Client: Which surface of the target does this nanobody cover?

Consultant: It covers a patch of beta strands and neighbouring loops, with hydrophobic side chains bordered by polar and charged ones. The target is UPF0235 protein DCY98_01505, from unclassified Nitrospinota.

Client: Here is the target sequence: MVLNLKEDKNGVVFTVKVQPRSSKNEICGIYGDAVKIKLTSPPVEGEANESLINFLSKSLNICKGQIEIIGGHKSKNKLIKMRGVKRERIEECLKQ

And here is the starting nanobody: EVQLVESGGGLVQAGGSLRLSCVASGIDIGESLLAWYRQPPGNERDWVATIVGSEKFYADSVKGRFTVSRDNAKNTLYLQMNSLEPEDTATYYCWDDENQIWGQGTLVTVSS

This is the structural model for those sequences.
């Protein structure tokens, strides 16, 4: 399975599949063409989106301002843009 | 001056097809992150599709029915809409992330 990730000089764009109402926040690995992420938040759009951004910020040690949901705000499948991040950093986080 | 101008909207029966165009001027859209959004009557603007480089991303509600594409020679973004449903009725907007600009929109009405 290969993560569908676009990398350029400005950062990365990739898809996340969110599973809300989980027991803990967790990066679960690559599922299909996306990174599967469990969140403790309820499945309410705004809460899940905010929880996702907070979790990614902490997991990658980057500012929240570097992370943007650019598609799929109402969906479990969300398109994420991160500025100042390279593919290798994402791959490192997938290994735990 | 940087502008995005959508066209191709109109009235179509359910099951039909339309192709929307978004012509950019004042910028080169070649490597830009470009997107289509739509605003149904009385509702918020919703994401439809994004193209960045050669990669394409779609909202679940349109996947398999809509195709986003780009013609760099014409500096134009396209949205091919097939198997249209009444809930696809909306004003469709293009978006250029690099310049943070919207087009003025083109209305698509899908009748049952």
């Amino acid at each position: 399975m290969v993560l569908n990730l676009k990398e350029d000089k400005n950062g990365v764009v990739f898809t996340v599949k969110v599973q809300p109402r989980s027991s803990k926040n967790e990066i679960c690995g690559i599922y299909g063409d996306a990174v599967k992420i469990k969140l403790t938040s309820p499945p309410v759009e705004g809460e899940a989106n905010e929880s996702l951004i907070n979790f990614l910020s902490k997991s990658l040690n980057i500012c929240k301002g570097q992370i943007e949901i650019i598609g799929g705000h109402k969906s479990k499948n969300k398109l994420i843009k991160m500025r100042g991040v390279k593919r290798e950093r994402i791959e490192e986080c997938l290994k735990q | 001056e940087v502008q995005l101008v959508e066209s191709g909207g109109g009235l179509v029966q359910a099951g039909g097809s339309l192709r929307l165009s978004c012509v950019a001027s004042g910028i080169d859209i070649g490597e830009s992150l470009l997107a289509w959004y739509r605003q149904p009557p009385g509702n918020e603007r919703d994401w439809v599709a994004t193209i960045v480089g050669s990669e394409k991303f779609y909202a679940d509600s349109v996947k398999g029915r809509f195709t986003v594409s780009r013609d760099n020679a014409k500096n134009t973004l396209y949205l091919q809409m097939n198997s249209l449903e009444p809930e696809d009725t909306a004003t469709y907007y293009c978006w250029d992330d690099e310049n943070q600009i919207w087009g003025q929109g083109t209305l698509v009405t899908v009748s049952s």

How do they meet?

Consultant: All structures and binding outcomes here are computed, reflecting a prediction model's judgement of the interface rather than any measurement. Numbering is sequential along each chain, with no antibody scheme.

The binder's L33 rests on target I70, W47 on G71 and G72, T50 on L79, V52 on K6, and F57 on V13 and L79. Binder E55 and D60 hydrogen-bond to target N4 and S75, respectively, while binder D46 and D97 form salt bridges with K74 and K81. Each mutant is built on the best design so far, the baseline, and compared with it.

Client: What does Q100K do in CDR3?

Consultant: It improves predicted binding and joins the baseline. Binder Q100 has no stable target contact, whereas the lysine forms a salt bridge with target E68. The backbone of binder K56 also gains a hydrogen bond to target N4. Placing a positive charge beside an acidic residue plausibly contributes.

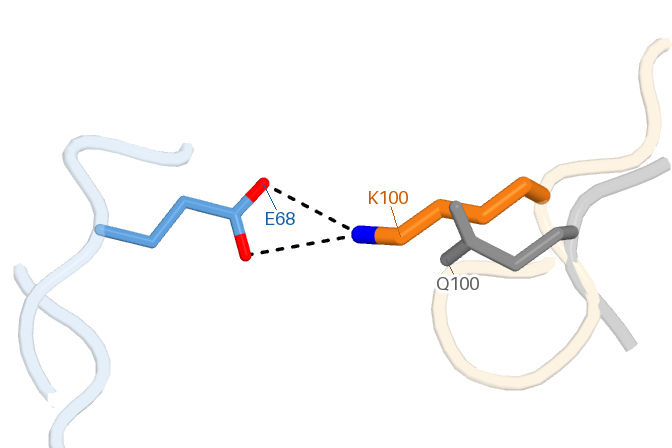
Q100K beside target E68, with the old side chain gray, the new one orange and target residues blue. Here and below, any dashes link polar atoms that lie close in one sampled model; the text counts only contacts that most of the models share.

Client: And E98D, in the same loop?

Consultant: This mutant is inferior by the score, so E98 stays. The glutamate makes no lasting contact, and the shorter aspartate forms a salt bridge with target K81. That looks favorable, so the contacts do not explain the decline.

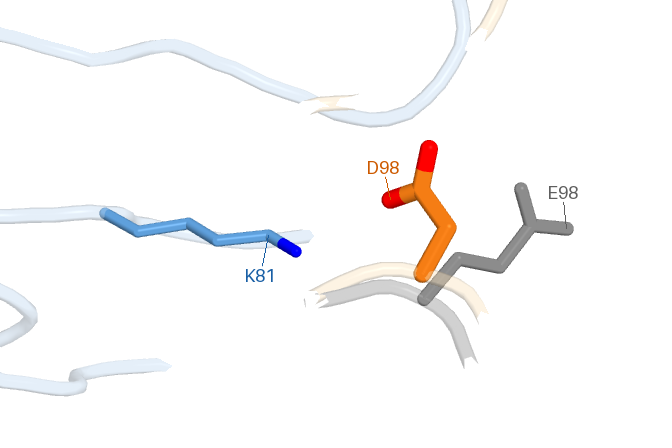
E98D with target K81.

Client: How about V52L+E55N in CDR2?

Consultant: The pair is predicted to bind more tightly, and both mutations carry forward. Binder V52 touches target K6, while the longer leucine also reaches V13. In the baseline, binder E55 just lies against target K6. Asparagine keeps that contact and hydrogen-bonds to target N4 and the backbone of L5. Either the added packing or the hydrogen bonds could help, but their effects cannot be separated here.

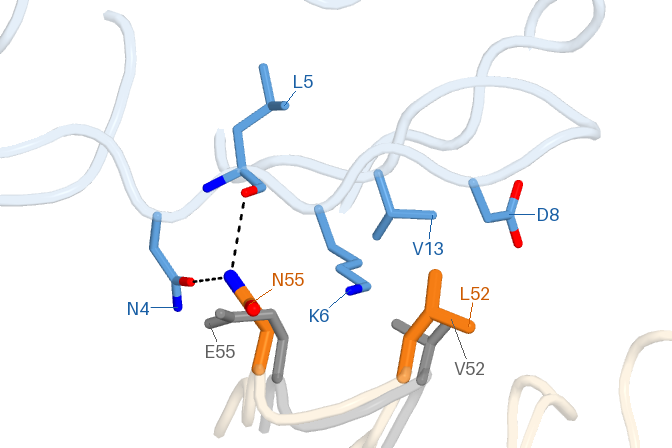
V52L+E55N with target N4, L5, K6, D8 and V13.

Client: What happens with N55L?

Consultant: Predicted binding is greatly reduced. Leucine is close to asparagine in size, but its side chain cannot hydrogen-bond to target N4 or L5, and it only grazes N4 and K6. Binder K56 also loses its backbone bond to N4, and binder D60 its contact with target N77. This suggests that the polar amide matters, and N55 stays.

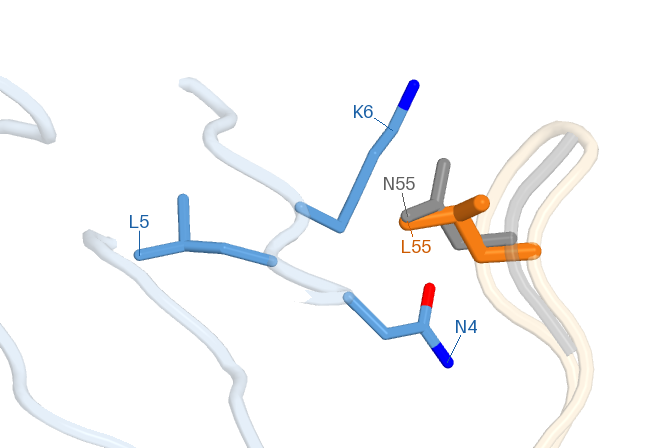
N55L with target N4, L5 and K6.

Client: What about G53A+F57L, also in CDR2?

Consultant: The mutant is far less likely to bind, by the model, and is set aside. In the baseline, binder G53 brushes target K6, and F57 lies across target N4, V13 and L79. The mutant cannot be placed reliably, so its contacts are unknown. Losing glycine's flexibility, the aromatic ring or both could be responsible.

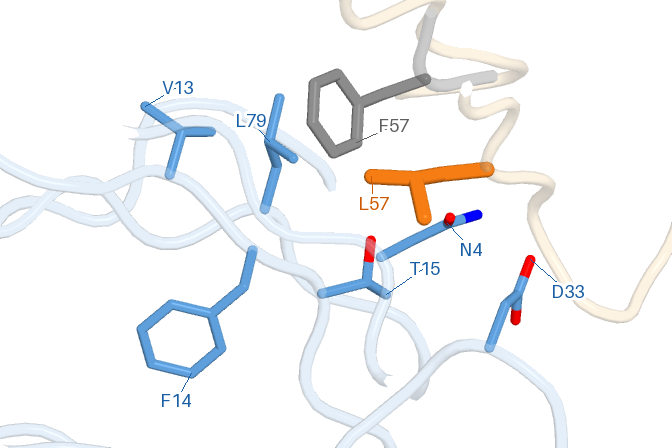
The F57L mutation with target N4, V13, L79 and nearby residues.

Client: How does E98D fare on the current baseline?

Consultant: Here it is far inferior by the score. Binder E98 lightly touches target N10, while the aspartate finds no consistent partner, not even the earlier K81. So small a contact change hardly accounts for so large a drop, but both backgrounds favor keeping glutamate.

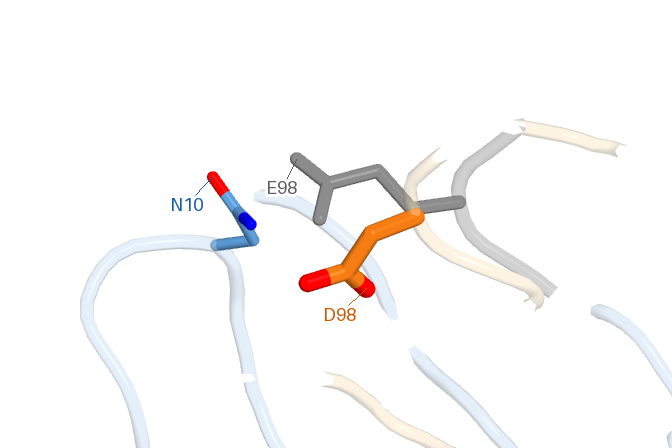
E98D with target N10.

Client: What does L33A do in CDR1?

Consultant: It is predicted to be very harmful. Binder L33 sits against target I70, whereas alanine makes no steady contact, probably because it is too short to reach that hydrophobic side chain. Elsewhere, binder E44 comes against target K74 but also near target E45, a like charge. The baseline keeps leucine.

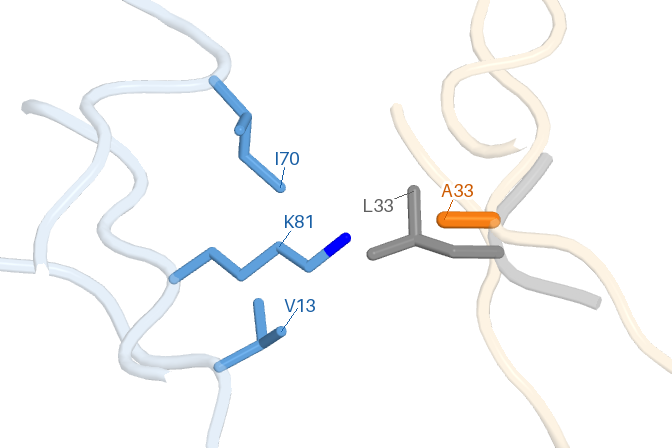
L33A with target V13, I70 and K81.

Client: And G53D, in CDR2?

Consultant: This mutant is predicted to bind much more weakly, so G53 stays. Where glycine only skims target K6, aspartate presses against it and forms a salt bridge. However, binder N55 loses its hydrogen bond to the backbone of target L5. A side chain here may disturb the loop's fit at a cost the new charge pair cannot repay.

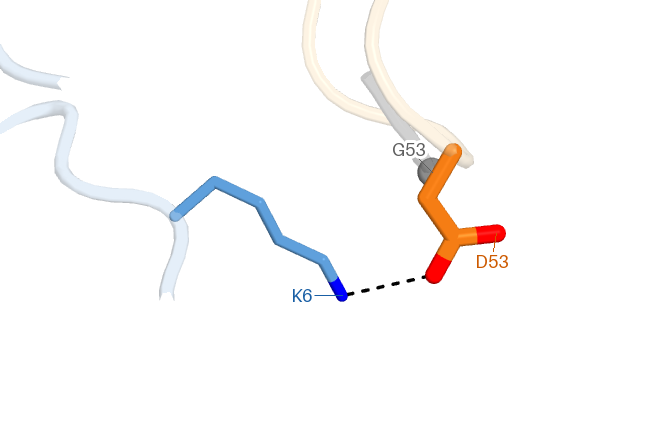
G53D with target K6.

Client: What is the outcome of D97L in CDR3?

Consultant: Predicted binding is sharply reduced, and the baseline stands. Binder D97 pairs with target K81, though it also lies near the like-charged E68. With leucine, the model finds no dependable arrangement of the complex. One possibility is that this position needs a side chain capable of some polar interaction.

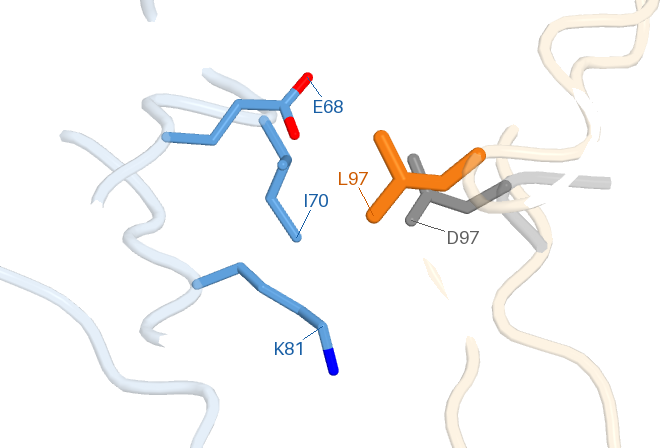
D97L with target E68, I70 and K81.

Client: How does N55Q compare?

Consultant: By the score it is far inferior, and it is dropped. Glutamine still touches target K6 but lacks asparagine's hydrogen bonds to N4 and L5, and the backbone bond from binder K56 to N4 disappears too. An amide alone is apparently not enough, since one extra methylene may put it out of position.

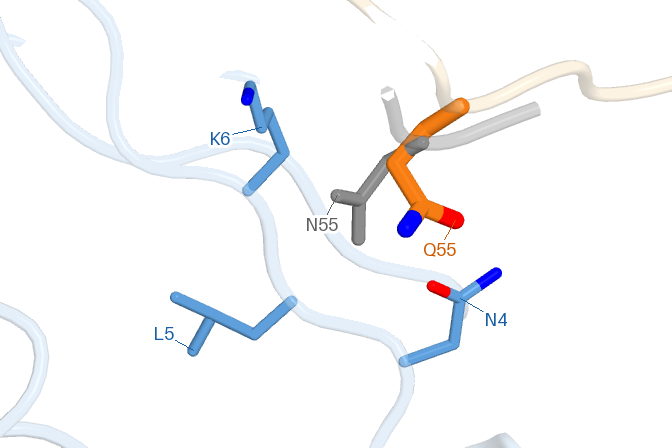
N55Q with target N4, L5 and K6.

Client: What about L33I+N55E, across CDR1 and CDR2?

Consultant: Together they are predicted to be very harmful, and neither is kept. Binder L33 packs against target I70, while isoleucine makes only glancing contact with D8, V13 and I70. Glutamate at binder position 55 hydrogen-bonds to target N4 but gives up asparagine's contacts with L5 and K6. Both sites lose something, so neither mutation can take the blame alone.

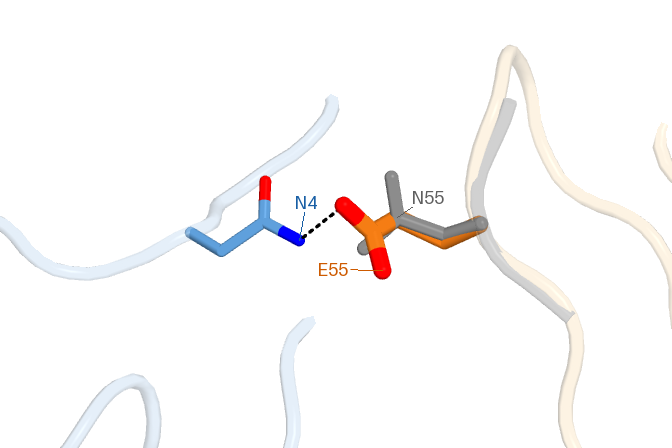
The N55E mutation with target N4, the old binder laid onto the new pose.

Client: And F57S by itself?

Consultant: By the model, it is much less likely to bind. Small, polar serine replaces the ring that covers target N4, V13 and L79, and no trustworthy pose emerges. With no accompanying mutation, this points to F57 itself as important, probably for its hydrophobic packing.

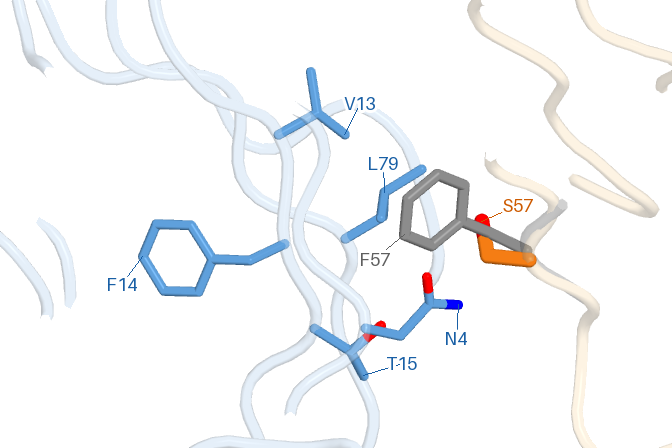
F57S laid onto the earlier design's pose, with target N4, V13, F14, T15 and L79.

Client: What does F57I give?

Consultant: It too is predicted to bind far more weakly, and F57 remains. Isoleucine is hydrophobic, yet the model again cannot settle on a placement. The patch around target V13 and L79 seems to favor a broad, flat ring over a smaller branched side chain.

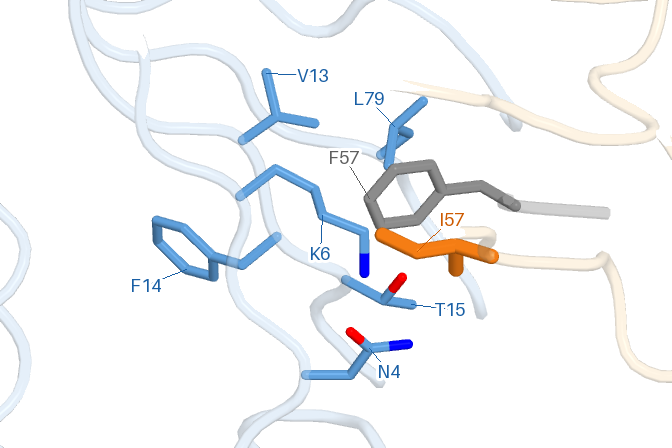
F57I with target N4, K6, V13, F14, T15 and L79.

Client: How about D97Y in CDR3?

Consultant: The mutant is superior by the score and becomes the baseline. Aspartate's salt bridge with target K81 goes, along with its likely repulsion from target E68. Tyrosine instead lies against target I70 and hydrogen-bonds to its backbone. Leucine also removes the charge yet fares badly, so the benefit probably comes from tyrosine's combination of packing and hydrogen bonding.

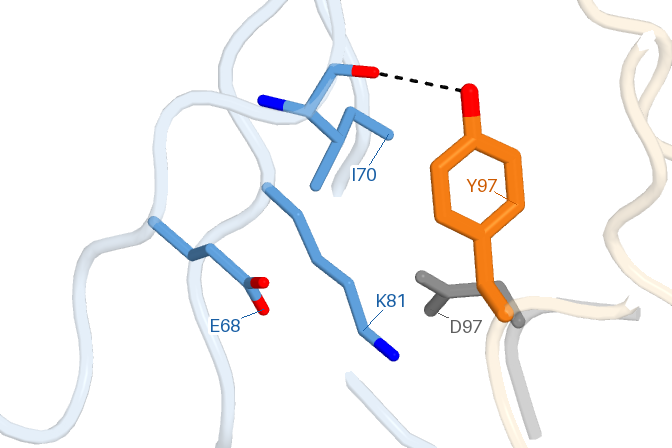
D97Y with target E68, I70 and K81.

Client: What does S32R do in CDR1?

Consultant: It is predicted to be helpful and is carried forward. Neither serine nor arginine holds a steady contact with the target. The neighbouring binder L33 regains its packing against target I70, which is missing from the preceding baseline's model. The effect may therefore be indirect, although the contacts do not show how it arises.

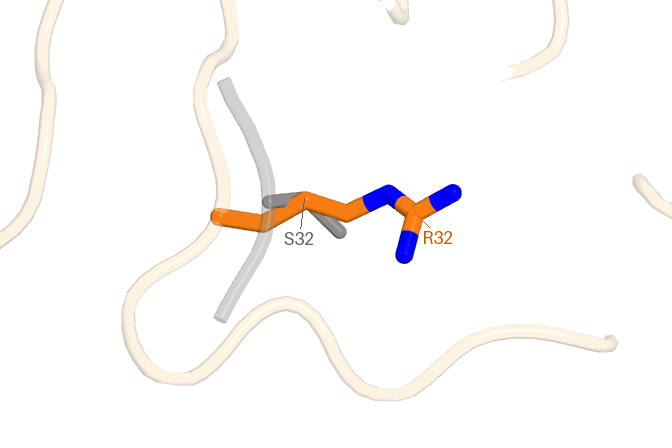
S32R, with no target residue close enough to be drawn.

Client: And L52W in CDR2?

Consultant: Predicted binding is reduced, so L52 stays. In this background, leucine and tryptophan both touch target K6, D8 and V13. Binder K63 gains a salt bridge with target D33, but binder L33 loses its contact with target I70. The larger ring may shift the nanobody without finding new partners of its own.

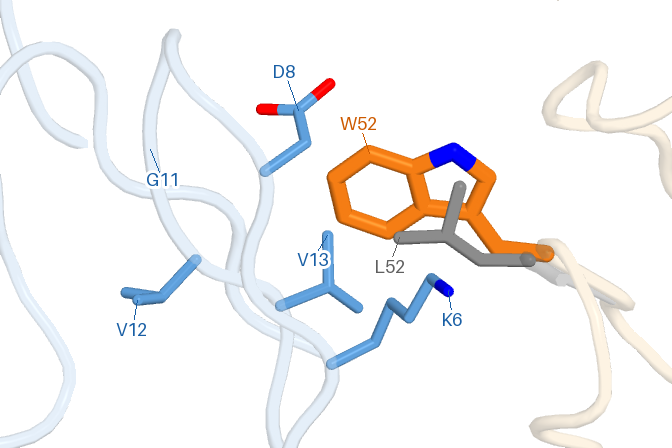
L52W with target K6, D8, G11, V12 and V13.

Client: What happens with N55W?

Consultant: That mutant is much less likely to bind, by the model, and is not kept. Tryptophan spreads over target N4, L5 and K6 but makes none of asparagine's hydrogen bonds, and binder K56 loses its backbone bond to N4. Bulk seems a poor substitute for well-placed polar groups here.

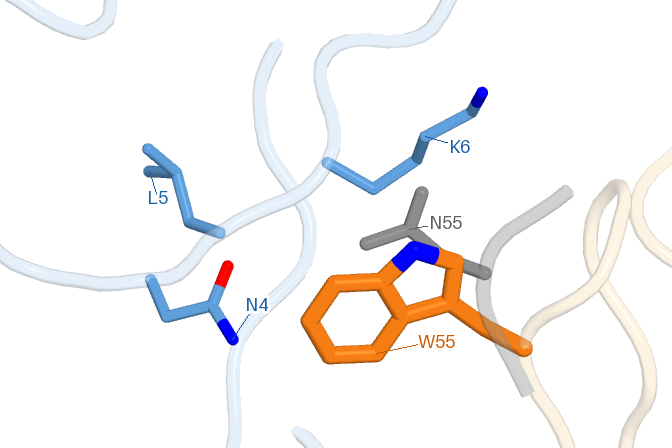
N55W with target N4, L5 and K6.

Client: Which design is best overall?

Consultant: The one carrying S32R+V52L+E55N+D97Y+Q100K. It is far superior to the start by the score, and its interface is predicted with confidence. Its sequence is: EVQLVESGGGLVQAGGSLRLSCVASGIDIGERLLAWYRQPPGNERDWVATILGSNKFYADSVKGRFTVSRDNAKNTLYLQMNSLEPEDTATYYCWDYENKIWGQGTLVTVSS

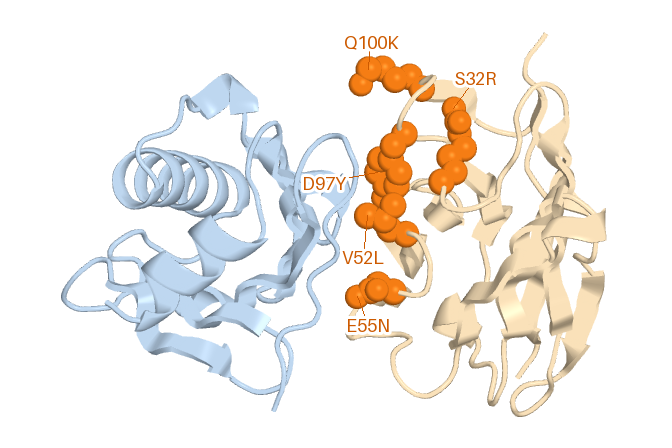
The whole final complex, with the target pale blue, the binder pale orange and side chains that differ from the start as orange spheres.

Client: So what does this target want from a binder?

Consultant: The predictions favor hydrophobic cover for its strands. On the binder, that means aromatic F57 over target V13 and L79, L33 against I70, and medium-sized L52 beside K6, D8 and V13. Binder W47 and T50 add packing around target L79.

They also favor well-placed hydrogen bonds, including to the target's backbone. The short amide of binder N55 engages target N4 and L5, supported by the backbone of binder K56, while binder Y97 and Y37 bond to the backbone of target I70. In the framework, E44 and D46 pair with target K74, and D60 bonds to target N77, though no mutant tests these. Binder R32, E98 and K100 are preferred even though none is among the final design's main contacts.

The predictions argue against shrinking binder L33, removing the ring at 57, putting tryptophan at 52, aspartate at 53 or 98, or leucine at 97, and replacing N55 with something longer or nonpolar. They also give no reason to value a new salt bridge by itself, especially when existing packing or hydrogen bonds are lost along with it.